The starting design was a helical minibinder of 76 residues, set against a spike base protein of the RCAP_Rcc01079 family from Alphaproteobacteria, possibly a single domain of that protein.

Target sequence: MKDKAIHISRHNGSPGENLWPITPSDDADLAFVTRGLYVGGDGDLMVIPWNGGELGDPVPIVGVLAGSLLPFRVARVLATGTTATNIVGID

Starting binder sequence: SPERRAEAALKQRLFDLYLAQQQAKDGKYKKMSPGEIEQFRQEWIARQIARQEGHAKSKNKTVSENAKEMLKVLRA

In silico complex, binder last:
């Protein structure tokens, strides 16, 4: 499985060409490793973090409030364990 | 600078997303005047800055560095 999320590029040192909706999936990586997440609907997230070269173990982030920005590098958002909604990747 | 303009644009796009989601959940947010929307925006920005300042202190270097970049966006 090729992980497009390994490829991280920041043009002009600026964030922000890519905000994209994330559909949680137990078996598909995100298109890019995030620099952060926006969570529009409160709930729990189950994520696989990017630990500088390899996929990590799943990590729960419990009780995320609506409208939150999370400054996490995430390679996958799992469907199992995720009850938060309107999840948007920031690259 | 182009970087400052890109940061300000990202901040605005994130707020527009937040506002749209609040308006979808509760119709009172559809009735806000432009001045009320700007106050709502500033309140959201202040909350995000406070949260990112906490994350910027993280012992996890990736988290702290990303939080500092998010602060640049929020302060643009």
């Amino acid at each position: 499985m090729k992980d497009k999320a390994i490829h991280i590029s920041r043009h002009n040192g600026s964030p922000g060409e890519n905000l994209w909706p994330i559909t949680p999936s137990d078996d598909a990586d995100l298109a890019f490793v995030t620099r952060g997440l926006y969570v529009g609907g409160d709930g729990d997230l189950m994520v696989i973090p990017w630990n500088g070269g390899e996929l990590g173990d799943p990590v729960p982030i419990v009780g995320v409030l609506a409208g939150s920005l999370l400054p996490f590098r995430v390679a996958r958002v799992l469907a199992t364990g995720t009850t938060a909604t309107n999840i948007v990747g920031i690259d | 600078s182009p970087e400052r303009r890109a940061e300000a644009a990202l901040k605005q796009r994130l707020f527009d997303l937040y506002l749209a989601q609040q308006q979808a959940k509760d119709g009172k947010y559809k009735k806000m005047s432009p001045g009320e929307i700007e106050q709502f925006r500033q309140e959201w920005i202040a909350r995000q800055i406070a949260r990112q300042e906490g994350h910027a202190k993280s012992k996890n270097k990736t988290v702290s560095e990303n939080a500092k970049e998010m602060l640049k966006v929020l302060r643009a």

Binder helix 1 laid L10, L14, L17 and Y18 across a largely hydrophobic surface that included target L19, Y38, L69, V88 and I90. Helix 3 used W44, Q48 and Q52 to hydrogen-bond to the target backbone at G67 and L69, while helix 4 covered the target loop from P71 to R73.

All structures and effects described here came from computational prediction, and none was confirmed by experiment. Each variant was built on, and compared with, the best design up to that point, called the parent.

Carrying L10I/M70D, the binder was predicted to bind less well than its parent, the starting design. Binder L10 had rested on target G16 and L19, and binder M70 on target I90, but the variant could not be placed reliably. A carboxylate beside isoleucine may have been costly, although the two substitutions were not separated.

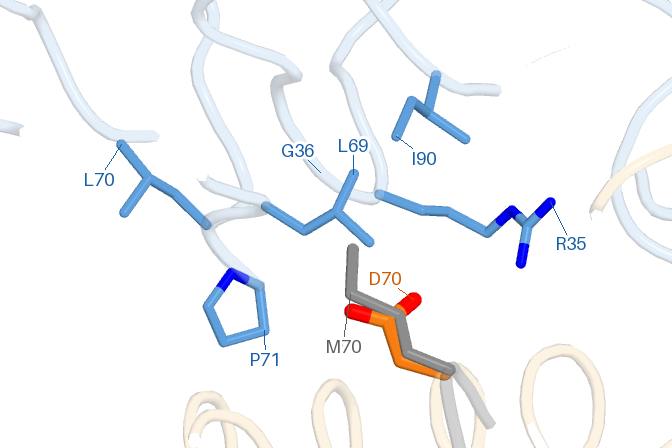
M70D near target L69, P71 and I90, with the variant overlaid on the parent's pose; in close-ups, old side chains are gray, new ones orange and target residues blue. The close-ups each come from a single predicted structure, whose polar contacts are dashed; only those that persist from model to model count as bonds in the text.

Y18H/V63D was predicted to enhance affinity greatly, and became the parent. Binder Y18 had packed against target Y38 and G67; the smaller histidine still packed on Y38 and also hydrogen-bonded to it, while binder Q21 lost its own bond to that tyrosine. Binder D63 lay against target F72 as valine had, and binder H55 gained contact there. The histidine bond was a plausible contributor, but credit belonged to the pair.

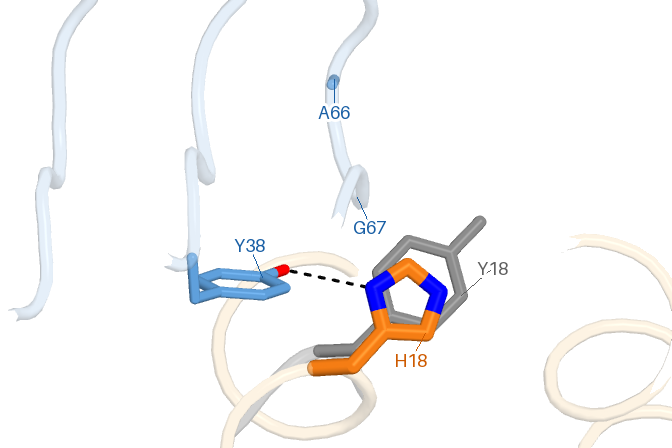
Y18H with target Y38, A66 and G67.

When introduced into this parent, T62D/N66S severely impaired predicted binding. Binder residue 62 left target R73 and hydrogen-bonded to the backbone of target G52. Serine at binder position 66 still touched target P71 but lost asparagine's bond to its backbone, perhaps because it was too short.

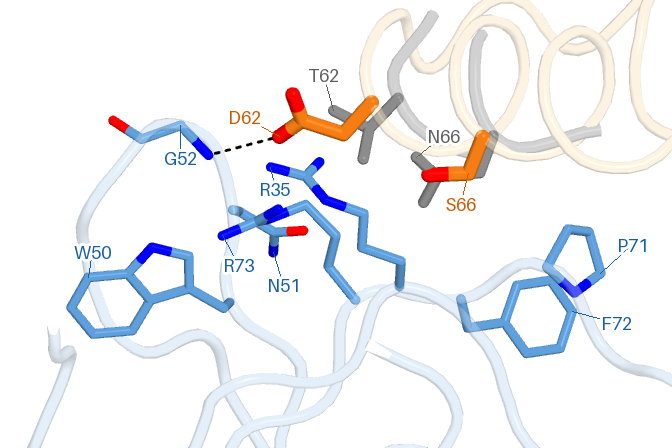
T62D/N66S with target R35, G52, P71 and R73.

With Q48H/N66W, the binder was expected to bind far more weakly than the parent, and its placement was uncertain. Both original amides had bonded to the target backbone, binder Q48 at G67 and L69 and binder N66 at P71. Rigid rings probably could not reproduce that geometry.

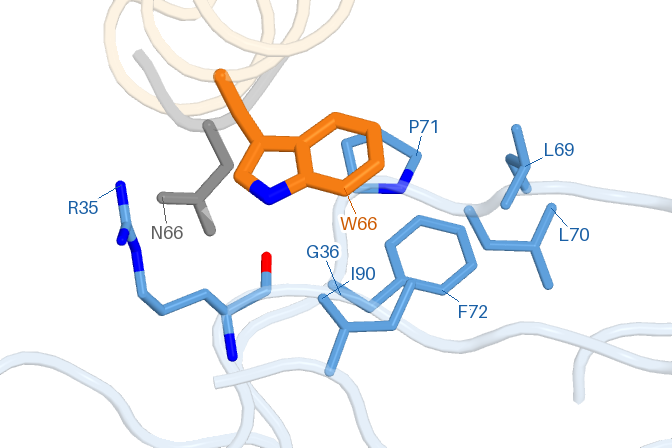
N66W with target R35, L69, P71 and F72.

L17Y was strongly affinity-reducing in the prediction. Binder L17 had nestled against target Y38 and V88, and with tyrosine no dependable arrangement emerged. This single substitution suggested a site that suited a compact aliphatic side chain and lacked room for a long aromatic one.

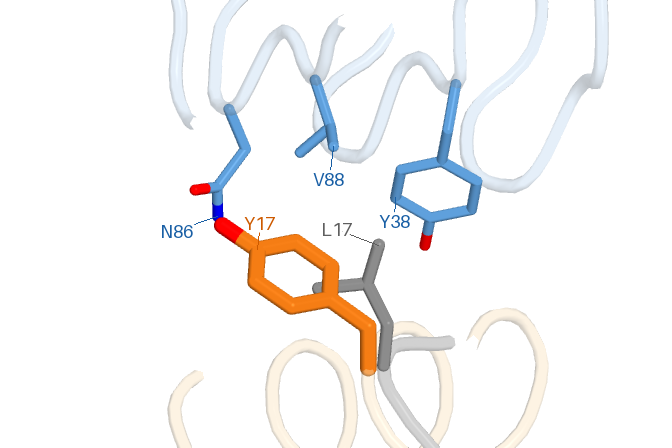
L17Y with target Y38, N86 and V88.

Introducing R13L/K25V also weakened modelled binding sharply, leaving the binder's position unresolved. Binder R13 had hydrogen-bonded to the backbone of target E17 while lying against target L19, and leucine could supply only the packing. Binder K25 had merely grazed target G40 and A66, so the arginine seemed the likelier loss.

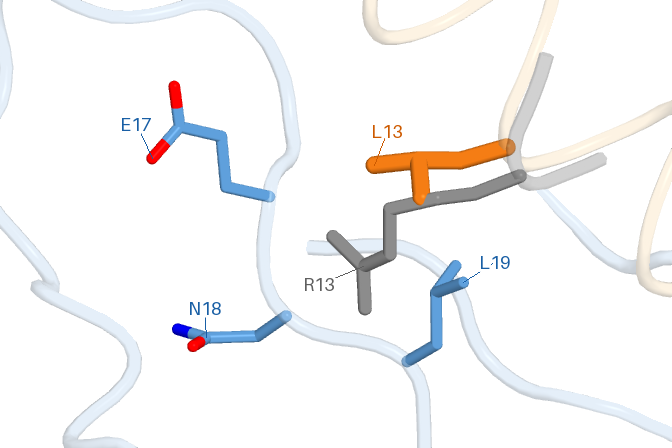
R13L with target E17, N18 and L19.

The binder carrying R51L/E69K fell far below the parent in predicted binding and had no trustworthy pose. Leucine could not replace the hydrogen bond from binder R51 to target S68. Binder E69 had only brushed target G13 and R35, but a lysine near that arginine may have added repulsion.

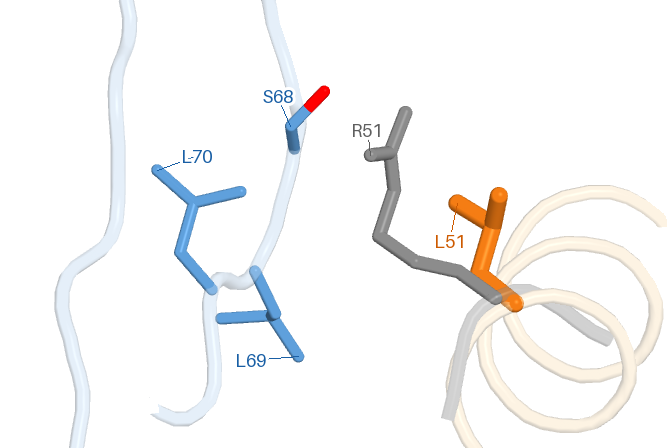
R51L near target S68, L69 and L70, with the variant overlaid on the parent's pose.

L10M/T62D was computed to enhance affinity and was carried forward. Binder M10 kept leucine's contact with target L19 but not with G16, and binder D62 lay against target R73 as threonine had. The contacts alone did not explain the gain, though an acid beside arginine could be favorable. T62D had also been in the weaker T62D/N66S variant, which cast suspicion on the serine.

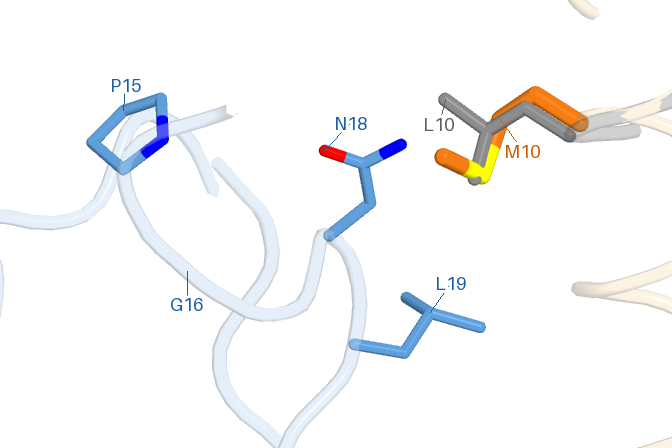
L10M with target P15, G16 and L19.

Placed in the new parent, L14W/M70Y greatly impaired predicted binding. Binder L14 had fitted against target L19 and L69, and binder M70 now lay on target P71. No convincing complex was modelled with the two aromatics, either of which might have crowded the surfaces apart.

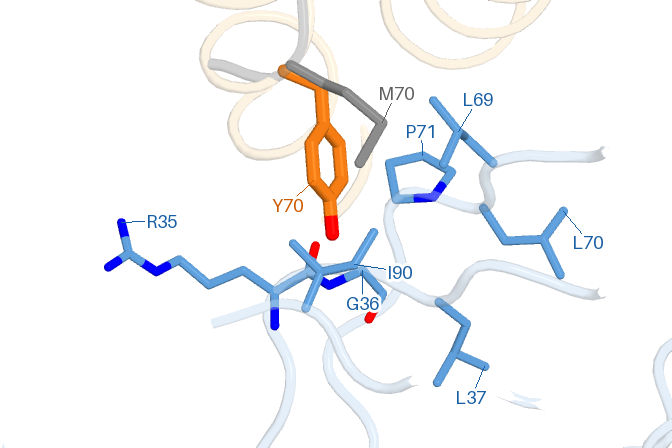
M70Y near target R35, L69, P71 and I90, with the variant overlaid on the parent's pose.

Carrying N66S alone, the binder was predicted to be much weaker than the parent. Binder N66 had packed against target R35 and P71 and hydrogen-bonded to the backbone of both. With serine the binder shifted, residue 66 only skimmed target P21, and binder M70 came away from target P71. The asparagine therefore appeared to anchor helix 4.

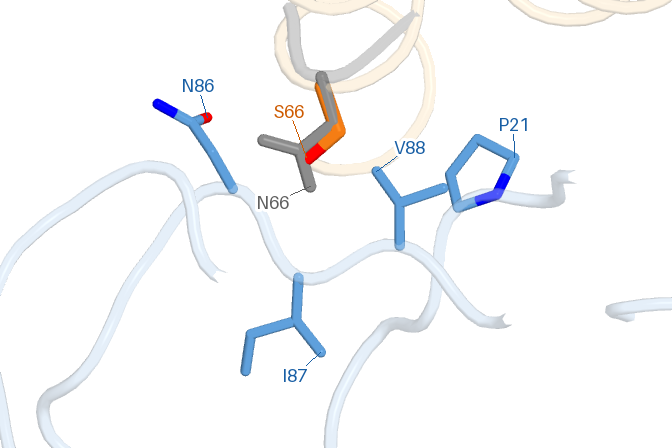
N66S near target P21, N86 and V88, with the parent overlaid on the variant's pose.

Q48N ranked as affinity-enhancing in the prediction and became the parent. One methylene shorter, binder N48 kept the bonds to the backbone of target G67 and L69 and the packing on L69. Binder H18 and W44 gained contact with target G67, and binder Q22 bonded to the backbone of target G40. The shorter amide may have let the helices settle closer.

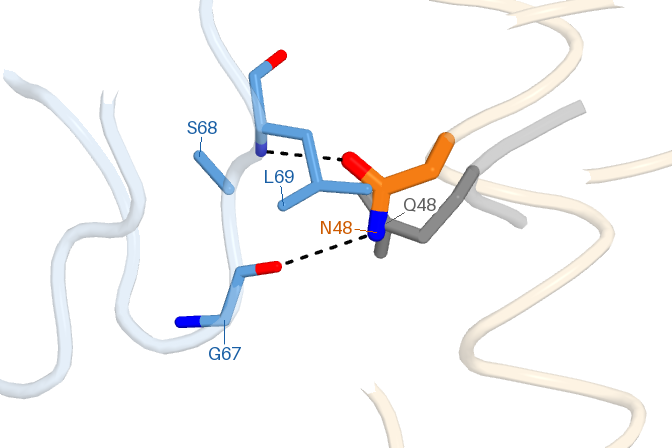
Q48N with target G67, S68 and L69.

Once introduced, N48S/D62E cut predicted binding steeply. Binder S48 lost the backbone bonds and scarcely reached target L69, and binder W44 lost its packing on target G67. Binder E62 preserved the salt bridge that D62 by now made with target R73, so the loss more likely arose from shortening residue 48 too far and removing its amide.

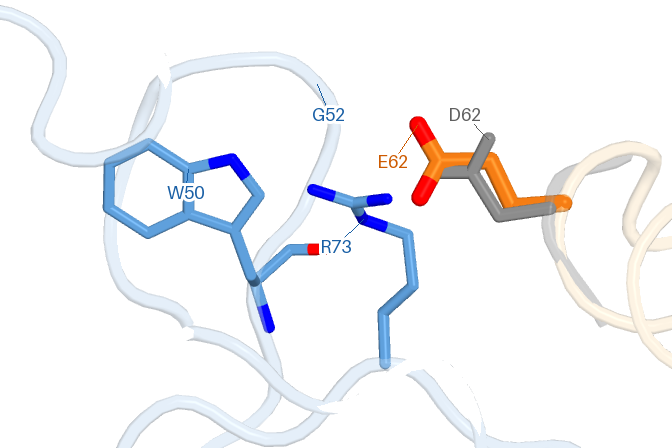
D62E with target W50, G52 and R73.

With K25R/A67R, the binder was expected to bind less well than the parent. Binder K25 had come to hydrogen-bond to the backbone of target G40, whereas arginine only grazed target G40 and G41. Binder R67 stayed on target P71, and binder D63 gained a bond to the backbone of target R73. That gain apparently did not offset the lost lysine bond or the extra bulk at position 67.

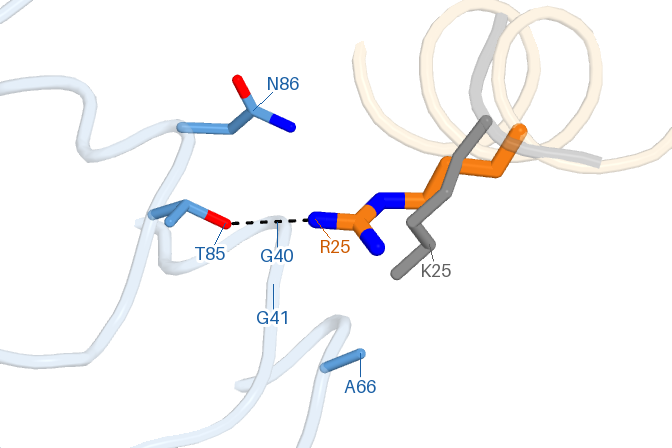
K25R with target G40, G41 and N86.

Q52M was predicted to be about affinity-neutral, and the parent was kept. Binder Q52 had hydrogen-bonded to the backbone of target L69, while methionine packed against target L69 and P71. Hydrophobic contact seemed to compensate for the missing bond.

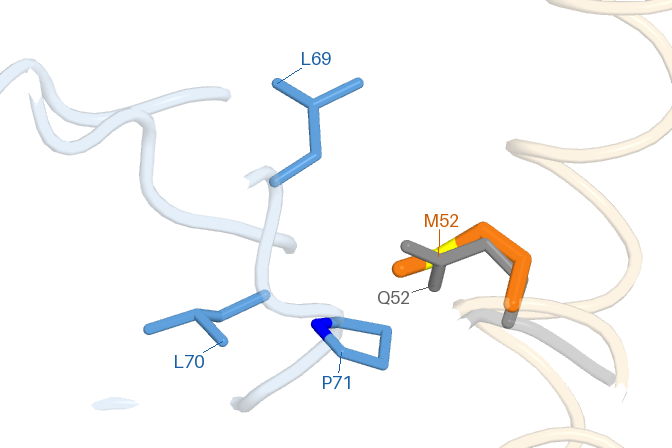
Q52M with target L69, L70 and P71.

Introducing M10L/Q52M had little effect on modelled binding, and neither substitution was retained. Binder M52 made the same trade as before. Binder M10 had by now been resting on target G16, which leucine hardly touched. This tolerance hinted that the earlier L10M/T62D gain owed more to the aspartate, although the parent had since changed.

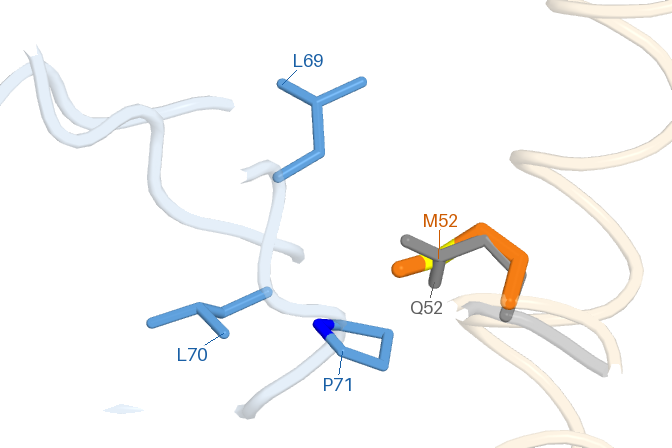
Q52M, from M10L/Q52M, with target L69, L70 and P71.

Carrying Q52M/D63N, the binder was essentially unchanged in predicted binding, so the parent stayed. Binder M52 again lay on target L69 and P71, and binder N63 met target F72 just as aspartate had. A negative charge at position 63 thus appeared dispensable.

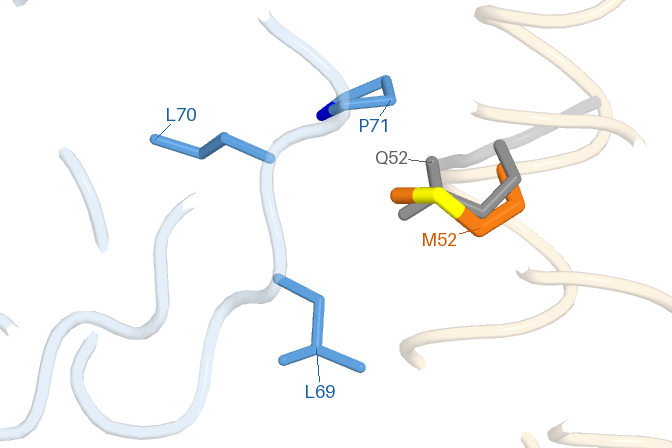
Q52M, from Q52M/D63N, with target L69, L70 and P71.

N48M/D63Q was computed to be strongly affinity-reducing and gave no reliable pose. Methionine could not make binder N48's hydrogen bonds to the backbone of target G67 and L69, which fitted the poor results of the histidine and serine variants. The longer side chain at binder position 63, beside target F72, may also have contributed.

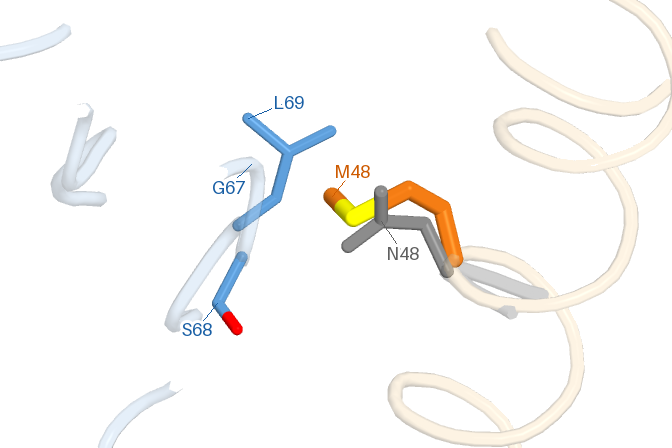
N48M near target G67, S68 and L69, with the variant overlaid on the parent's pose.

When introduced into the parent, H55R/D63Q badly impaired predicted binding, again with no credible placement. Binder H55 had packed against target P71 and F72, a surface that may suit a compact ring better than a long, charged chain. Because D63Q was present in both this variant and the preceding one, it could not be excluded as the cause.

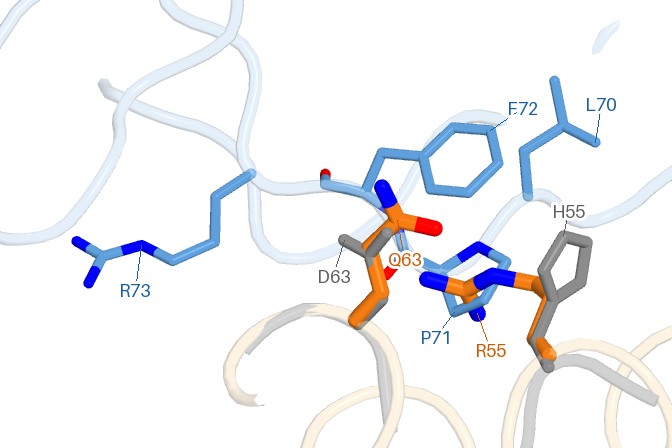
H55R/D63Q near target P71, F72 and R73, with the variant overlaid on the parent's pose.

The best design overall was therefore the Q48N parent, carrying L10M/Y18H/Q48N/T62D/V63D relative to the start. It was predicted to bind far better than the starting design, and its interface was modelled with confidence.

Final binder sequence: SPERRAEAAMKQRLFDLHLAQQQAKDGKYKKMSPGEIEQFRQEWIARNIARQEGHAKSKNKDDSENAKEMLKVLRA

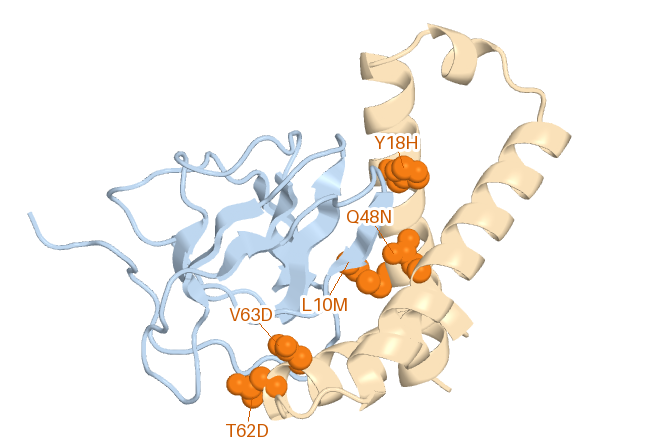
The whole final complex, with the target pale blue, the binder pale orange and side chains that differ from the start shown as orange spheres.

Taken together, the predictions favored a binder that combined compact hydrophobic packing with hydrogen bonds to the target's backbone. The clearest preferences were for asparagine at binder position 48, facing target G67 and L69, asparagine at 66, facing target R35 and P71, and leucine at 17, against target Y38 and V88. Evidence from paired substitutions also favored binder H18 at target Y38 and an acid at binder position 62 beside target R73. It supported keeping binder L14 on target L19 and L69, H55 on target P71 and F72, and R13, K25 and R51 as hydrogen-bond donors. Binder W44 also bonded to the target backbone but was never varied.

There was latitude elsewhere in the binder, for methionine or leucine at 10, glutamine or methionine at 52, and aspartate or asparagine at 63. The predictions argued against tyrosine at 17 and serine at 66 and, less directly, against large aromatics at 14, 66 or 70, giving up the amide at 48, and replacing the long polar side chains at 13, 25 and 51 with hydrophobic ones.